# A helical minibinder against a bacterial FHA domain

An isoleucine in a loop flanked by two arginines marks this site on the target, a bacterial FHA domain-containing protein. The binder has 67 residues and four helices. Every structure and binding outcome below comes from prediction, not measurement.

Target sequence: MAARRGASDDFSSEDAAPASGKHLDPTRAGSVKFGLEEAEESGDHAFHEIVTDIFRIGRDPESNLVLKNDTKTSRRHASIKRQGIRYILQDEGSSNGTLVNGAKITGPVDLKIGDTVTIGSREFKFTRNS

Starting binder: PELNLRSAAFYDENLAAYLRILRRYLREGGDVARAREELEAFDRLYGPETAEERRLFAEIRARIDAQ

Computed backbone of the complex, before any changes:
């Protein structure tokens, strides 16, 4: 009779610390990217991918998304934080506020696919690009 | 136990690794409400697509529901 594994059958090395290397599951098509999509007057779309754990938005040139020349946008206007796999939008004390789906936010918001985010005169859609 | 989940980008699009960390958290007596919150976010943002992801997701869901 072949020996079974040790006393605990639920403990495995796959539950250990995550590997540092990159793996794409062979059955998953492409990588998933999240970001803010903006329609341009030309009819083209810009996609601003959220690639940092804190994604800052404002007129400050050190922002991740810089909204140049938008007088209705504060220097440090809003941020999106990746907490686990969630995308949490927060207003950073902006003068004109940050809107989600037309409503001014008063605290952190867990973004959902398709949410419209208004910052100054600009309007974005939180979306997934695969 | 402490839950040290990072963004999906940290795991280089290896969502099975994310789910294994969540499973381990629960196996070690972690907070069920926190695990439910993370699993619901995973389902909302990604959804399980691979066979391994579906198996892990279902296992975690069942453990949460058994509490």
């Amino acid at each position: 009779m072949a020996a079974r594994r040790g006393a605990s059958d639920d403990f495995s090395s796959e539950d250990a610390a995550p590997a540092s290397g990159k793996h794409l599951d062979p059955t998953r098509a492409g990588s998933v990217k999240f970001g803010l999509e903006e329609a341009e007057e030309s009819g083209d779309h810009a996609f601003h991918e959220i690639v940092t754990d804190i994604f800052r938005i404002g007129r400050d040139p050190e922002s991740n998304l810089v909204l140049k020349n938008d007088t209705k946008t504060s220097r440090r206007h809003a941020s999106i934080k990746r907490q686990g796999i969630r995308y949490i939008l927060q207003d950073e004390g902006s003068s004109n506020g940050t809107l989600v789906n037309g409503a001014k936010i008063t605290g952190p918001v867990d973004l959902k696919i398709g949410d419209t985010v208004t910052i100054g005169s600009r309007e974005f859609k939180f979306t997934r690009n695969s | 136990p402490e839950l040290n989940l990072r963004s999906a980008a940290f795991y280089d699009e290896n969502l099975a690794a994310y789910l294994r960390i969540l499973r381990r958290y629960l196996r070690e007596g972690g907070d069920v409400a926190r695990a439910r919150e993370e699993l619901e976010a995973f389902d909302r943002l990604y959804g399980p697509e691979t066979a391994e992801e579906r198996r892990l997701f279902a296992e975690i869901r069942a453990r949460i529901d058994a509490q």

That isoleucine is the target's I85, initially contacted by binder Y18, F42, L45 and Y46. With target V32 and F34 it forms a hydrophobic patch, bordered by charged residues including R28, R82, R86, D110 and R128. Each round mutates the template, meaning the best binder so far, and is compared with it.

## Helices 1 and 3 around the hydrophobic patch

In round 1, E13Q + E37V + L45V is predicted to weaken binding sharply. Binder E13 lies against target L24 and S31, E37 forms a salt bridge with target R86, and L45 rests on target F34 and I85. The variant has no reliable bound arrangement. Losing the charge pair or shortening the patch contact could contribute, but the effects cannot be separated.

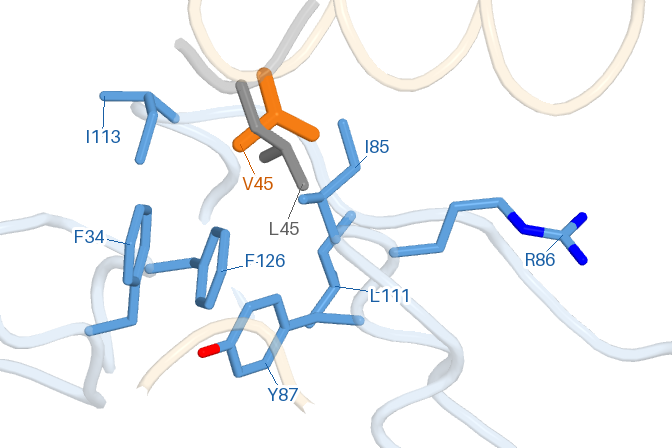
L45V near target F34, I85 and F126, with the old side chain in gray, the new one in orange and target residues in blue. The close-ups each come from a single predicted structure, whose polar contacts are dashed; the description keeps to bonds found in a majority of the models.

Round 2, L5P + Y11L + E53L, is also predicted to diminish binding greatly, and its placement is uncertain. In the template, L5 only grazes target G84 and Y11 has no lasting contact. E53, in helix 4, pairs with target R28, and the loss of that salt bridge to leucine is one plausible cost.

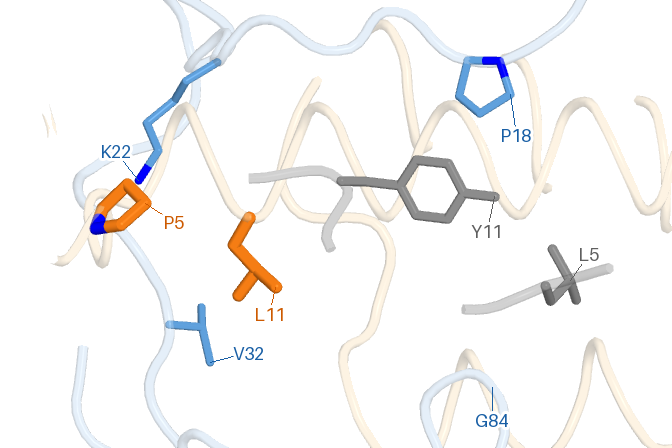
Y11L and L5P, overlaid on the earlier pose, near target P18, K22, V32 and G84.

A large predicted loss of binding follows I21T + L45G + R54Q in round 3. Neither I21 nor R54 consistently touches the target. Glycine at 45 removes the side chain covering target F34 and I85 and may also destabilize helix 3, although no dependable pose is available to show this.

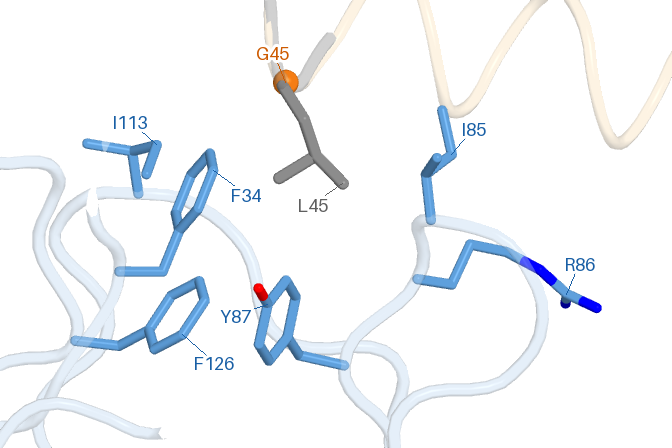
L45G, overlaid on the earlier pose, near target F34, I85 and F126.

In round 4, A8F + A9I + E37N is predicted to weaken binding. The helix 1 alanines just brush target G84 and R82, so larger replacements may crowd that loop, while asparagine at 37 lacks the charge that pairs with target R86. The variant cannot be placed with confidence, and the starting binder remains the template.

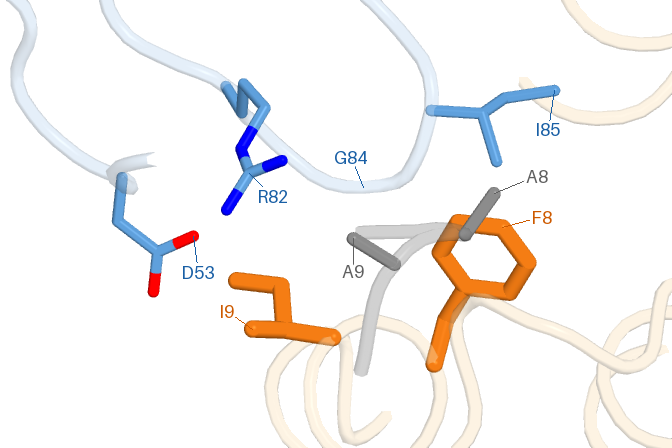
A8F and A9I, overlaid on the earlier pose, near target R82, G84 and I85.

## Helices 1 and 2 beside I85 and R28

Round 5 tests E13N + Y18F + A51E, with essentially no change in predicted binding. N13 only skims target D25, G30 and S31, where E13 rests on L24 and S31. F18 keeps the contact with target I85, and position 51 stays clear of the target. The template is unchanged.

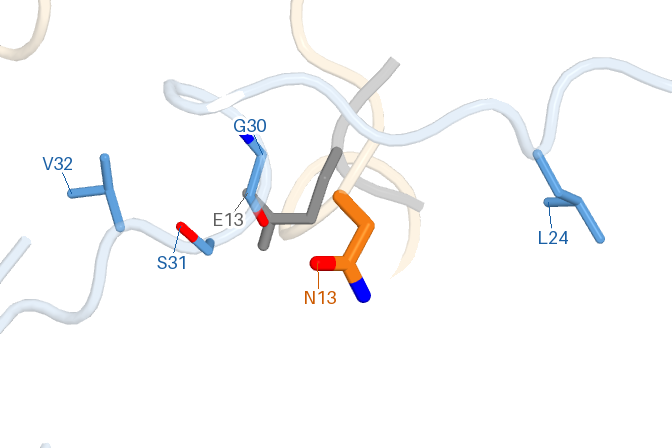
E13N near target L24, G30, S31 and V32.

Y18F + A51E, in round 6, is predicted to strengthen binding and becomes the template. F18 still meets target I85, and E51 makes no persistent contact. The binder shifts, bringing its R44 against target K112 and its Y46 against target R28. Removing the tyrosine hydroxyl may suit the nonpolar I85, though neither mutation is tested alone. The comparison with round 5 suggests that E13N cancels the pair's benefit.

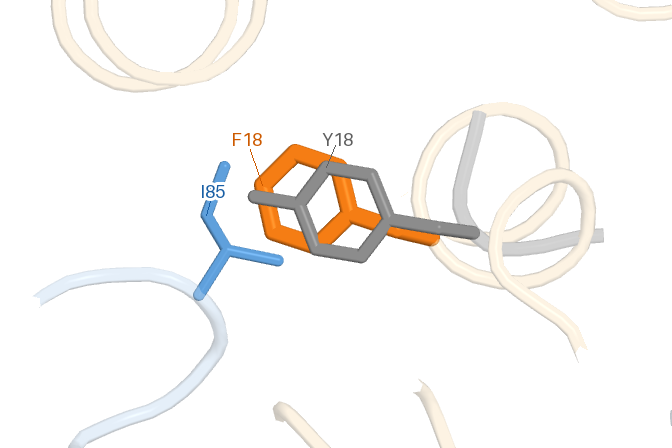
Y18F beside target I85.

R6E + E13G + L15P is predicted to diminish binding in round 7. Position 6 still grazes target G84, G13 makes only a glancing contact, and P15 lies on target R28 as leucine does. The binder moves, gaining a backbone hydrogen bond from A8 to target G84 but losing its Y11 contact with target I85 and its R20 hydrogen bond to target E14. Glycine may loosen helix 1, but the cause is unresolved.

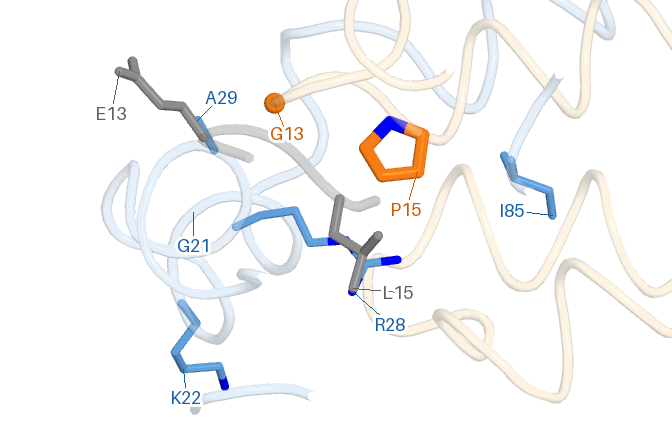
E13G and L15P near target K22, R28 and A29.

## The charged rim and the strand surface

Predicted binding holds steady with R27W + E37R + R44Q in round 8, and the mutations are not retained. In a shifted pose, the salt bridges from binder 27, 37 and 44 to target D15, R86 and D110 all disappear. Q44, however, stays against target K112 without arginine's like charge and hydrogen-bonds to the backbone of target I113. Either the new contacts compensate or these exposed salt bridges contribute little.

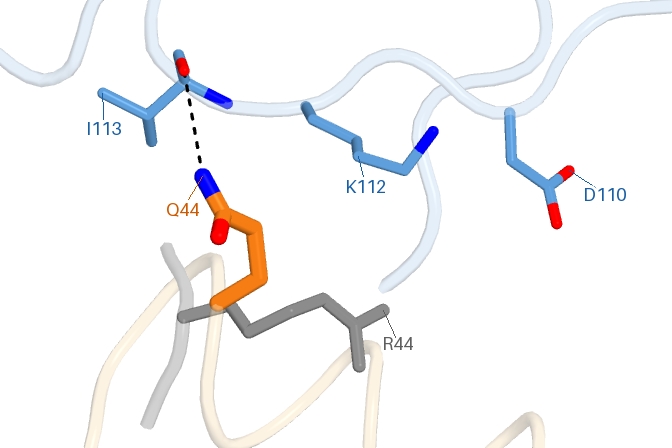
R44Q near target D110, K112 and I113.

Round 9, D12Y + E13Y + R24F, is predicted to weaken binding markedly. In the template, D12 pairs with target R82, R24 hydrogen-bonds to the backbone of target D15, and E13 has no regular partner. Aromatic rings may fit these polar surroundings poorly, but the variant yields no trustworthy pose.

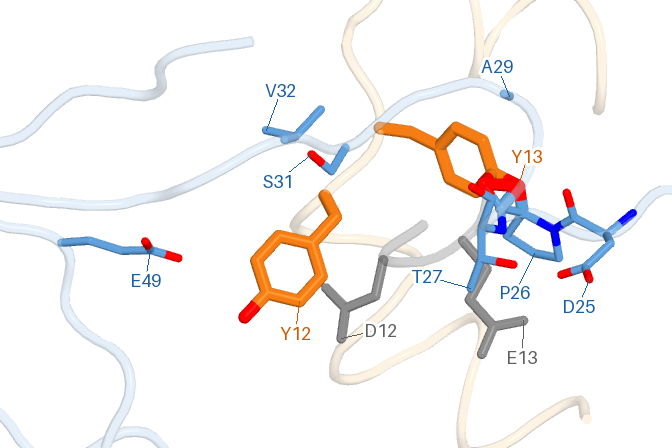
D12Y and E13Y near target D25, T27, S31 and V32.

In round 10, D12Q + L15P + L45N is predicted to boost binding greatly, giving a new template with a shifted pose. Q12 trades the salt bridge with target R82 for hydrogen bonds to R82, Y87 and the backbone of V32, and it lies against V32 and F34. P15 stays on target R28. N45 gives up leucine's nonpolar contacts with target I85 and F126, but keeps F34 and hydrogen-bonds to the I85 backbone.

Both amides appear to satisfy polar groups at the edge of the patch, something valine and glycine side chains at 45 cannot do. No mutation is isolated, however, and L15P also occurs in round 7, where predicted binding falls.

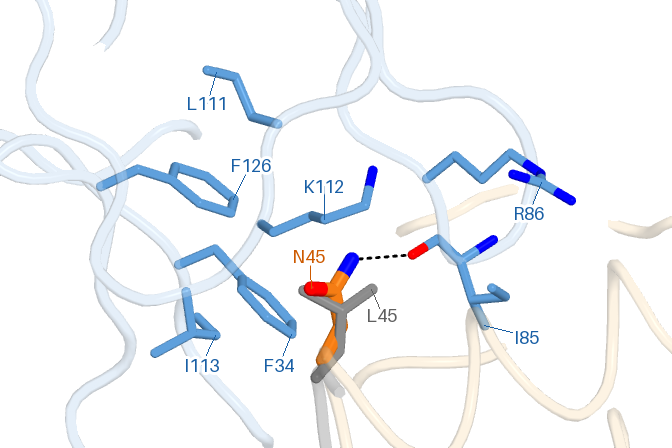
L45N near target F34, I85, I113 and F126.

A8R + E49T is predicted to diminish binding severely in round 11, leaving no well-defined complex. A8 now sits against target R82, so arginine there would bring bulk and a like charge. Threonine at 49, in the loop after helix 3, cannot preserve glutamate's salt bridges with target R28 and R128. Either change could be responsible.

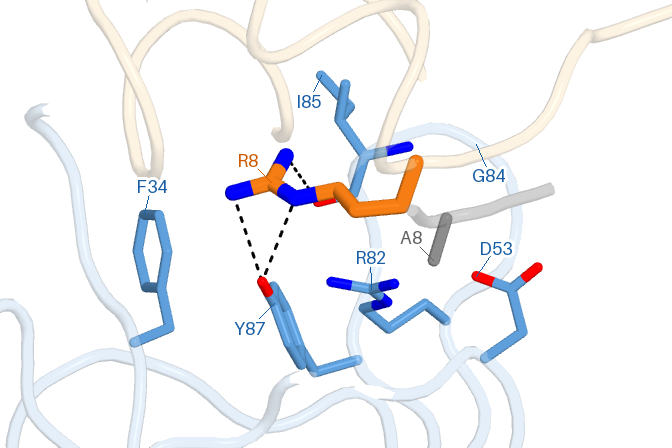
A8R near target R82, G84 and Y87.

With I21H + R27A + E37Y, round 12 is predicted to strengthen binding, and all three mutations enter the template. E37 has by now almost lost touch with target R86, whereas Y37 lies against R86 and D110 and hydrogen-bonds to D110. H21 just reaches target D15, and position 27 remains out of contact. The binder also shifts, settling L5 on target G84. Tyrosine offers the likeliest explanation, since its ring can cover an arginine while its hydroxyl reaches an acid, but it is not tested alone.

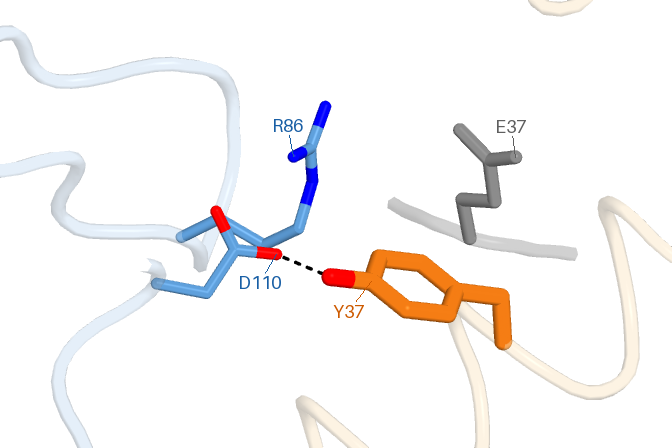
E37Y beside target R86 and D110.

## The loop after helix 3 and the binder's N-terminal region

Round 13 introduces F10N + Y11G + E49D, which is predicted to weaken binding substantially. In the template, F10 rests on target A17 and Y11 on target G84 and I85, and both rings are removed. D49 keeps its charge but may be too short to span target R28 and R128. Without a credible pose, these remain inferences.

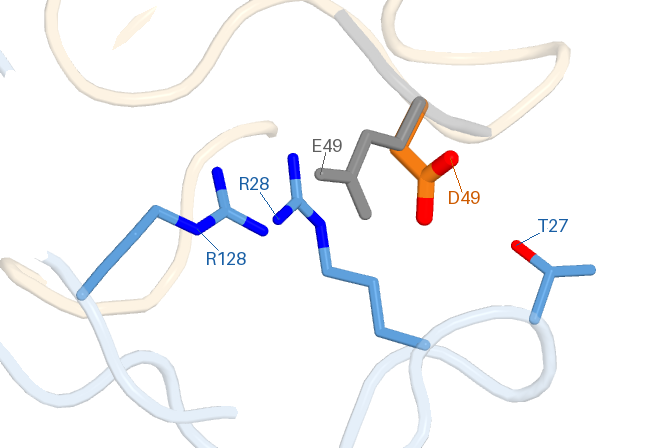
E49D, overlaid on the earlier pose, near target T27, R28 and R128.

Binding is predicted to diminish steeply with A17Y + Y46W + E49W in round 14. Y17 gains contacts with target A16, A17, P18 and H23, and W46 still covers target V32, F34 and I85. However, the backbone hydrogen bond from 46 to target R128 is lost, as is that from G47 to target R28. W49 scarcely reaches R28 and forms no salt bridge. Added aromatic surface apparently fails to replace this polar network.

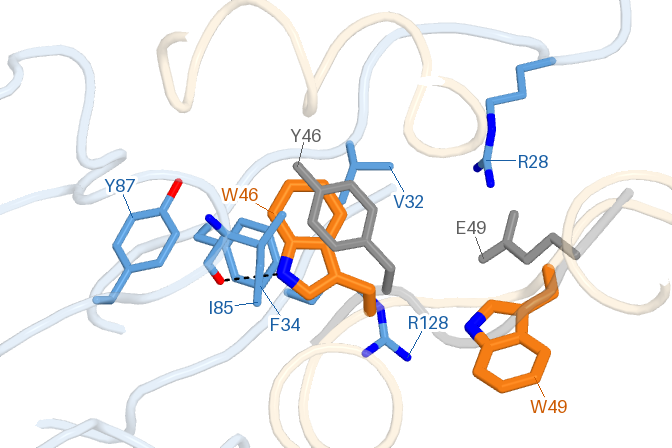
Y46W and E49W near target R28, V32, F34, I85 and R128.

A8S + R44V leaves predicted binding about level in round 15 and is not adopted. S8 stays against target R82 and adds a hydrogen bond to the G84 backbone, while V44 keeps the contact with target K112. Binder N45 gains a contact with target I113 but loses its hydrogen bond to I85. Position 8 seems to tolerate a small polar residue, and 44 seems not to need a charge.

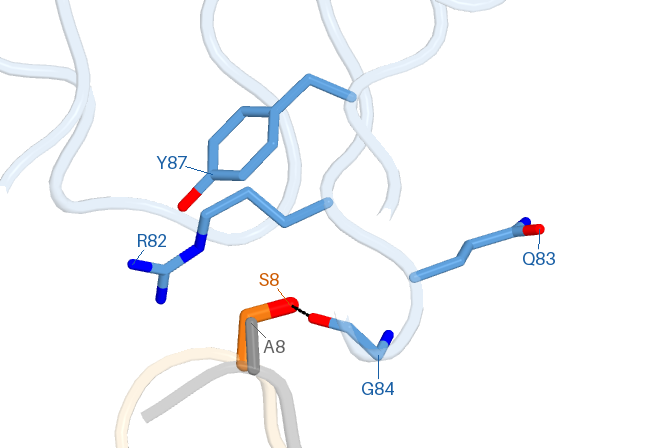
A8S near target R82, Q83, G84 and Y87.

In round 16, L5A + E28Y is predicted to weaken binding considerably. Alanine loses leucine's contact with target G84, and binder position 28, in helix 2, has no sustained target contact before or after. Like charges also approach, binder R44 near target K112 and E51 in place of E52 near target D25. These modest changes do not readily explain so large a loss.

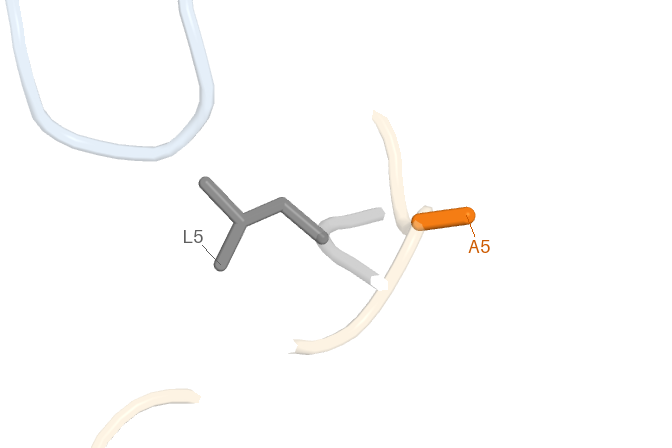
L5A, with the old binder overlaid on the new pose and no target residue close enough to draw.

## The interface as a whole

The best design is the round 12 template, carrying D12Q + L15P + Y18F + I21H + R27A + E37Y + L45N + A51E. Its interface is modelled with confidence, and it is predicted to bind far more strongly than the starting binder.

Final binder: PELNLRSAAFYQENPAAFLRHLRRYLAEGGDVARARYELEAFDRNYGPETEEERRLFAEIRARIDAQ

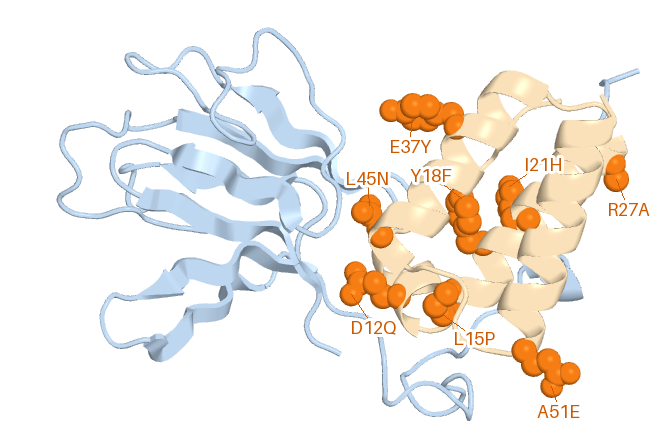
The final complex, with the target in pale blue, the binder in pale orange and the side chains that differ from the start as orange spheres.

The predictions favor an aromatic center with a polar border. Binder Y11, F18, F42 and Y46 surround target I85, with Y46 extending over V32 and F34. At the edge, amides at binder 12 and 45 hydrogen-bond to the target backbone, and Q12 also engages target R82 and Y87. Tyrosine at 37 suits the target's R86 and D110. Glutamate at 49 appears to suit target R28 and R128, supported by E53 at R28. The predictions also favor a small residue at 8 and leucine at 5, while 44 is more permissive.

Changes to avoid include bulk at binder 8, valine or glycine at 45, removal of the rings at 10 and 11, and replacement of E49, even by aspartate. Each accompanies weaker predicted binding, though always alongside other mutations, so the evidence is firmer for the combinations than for any single residue.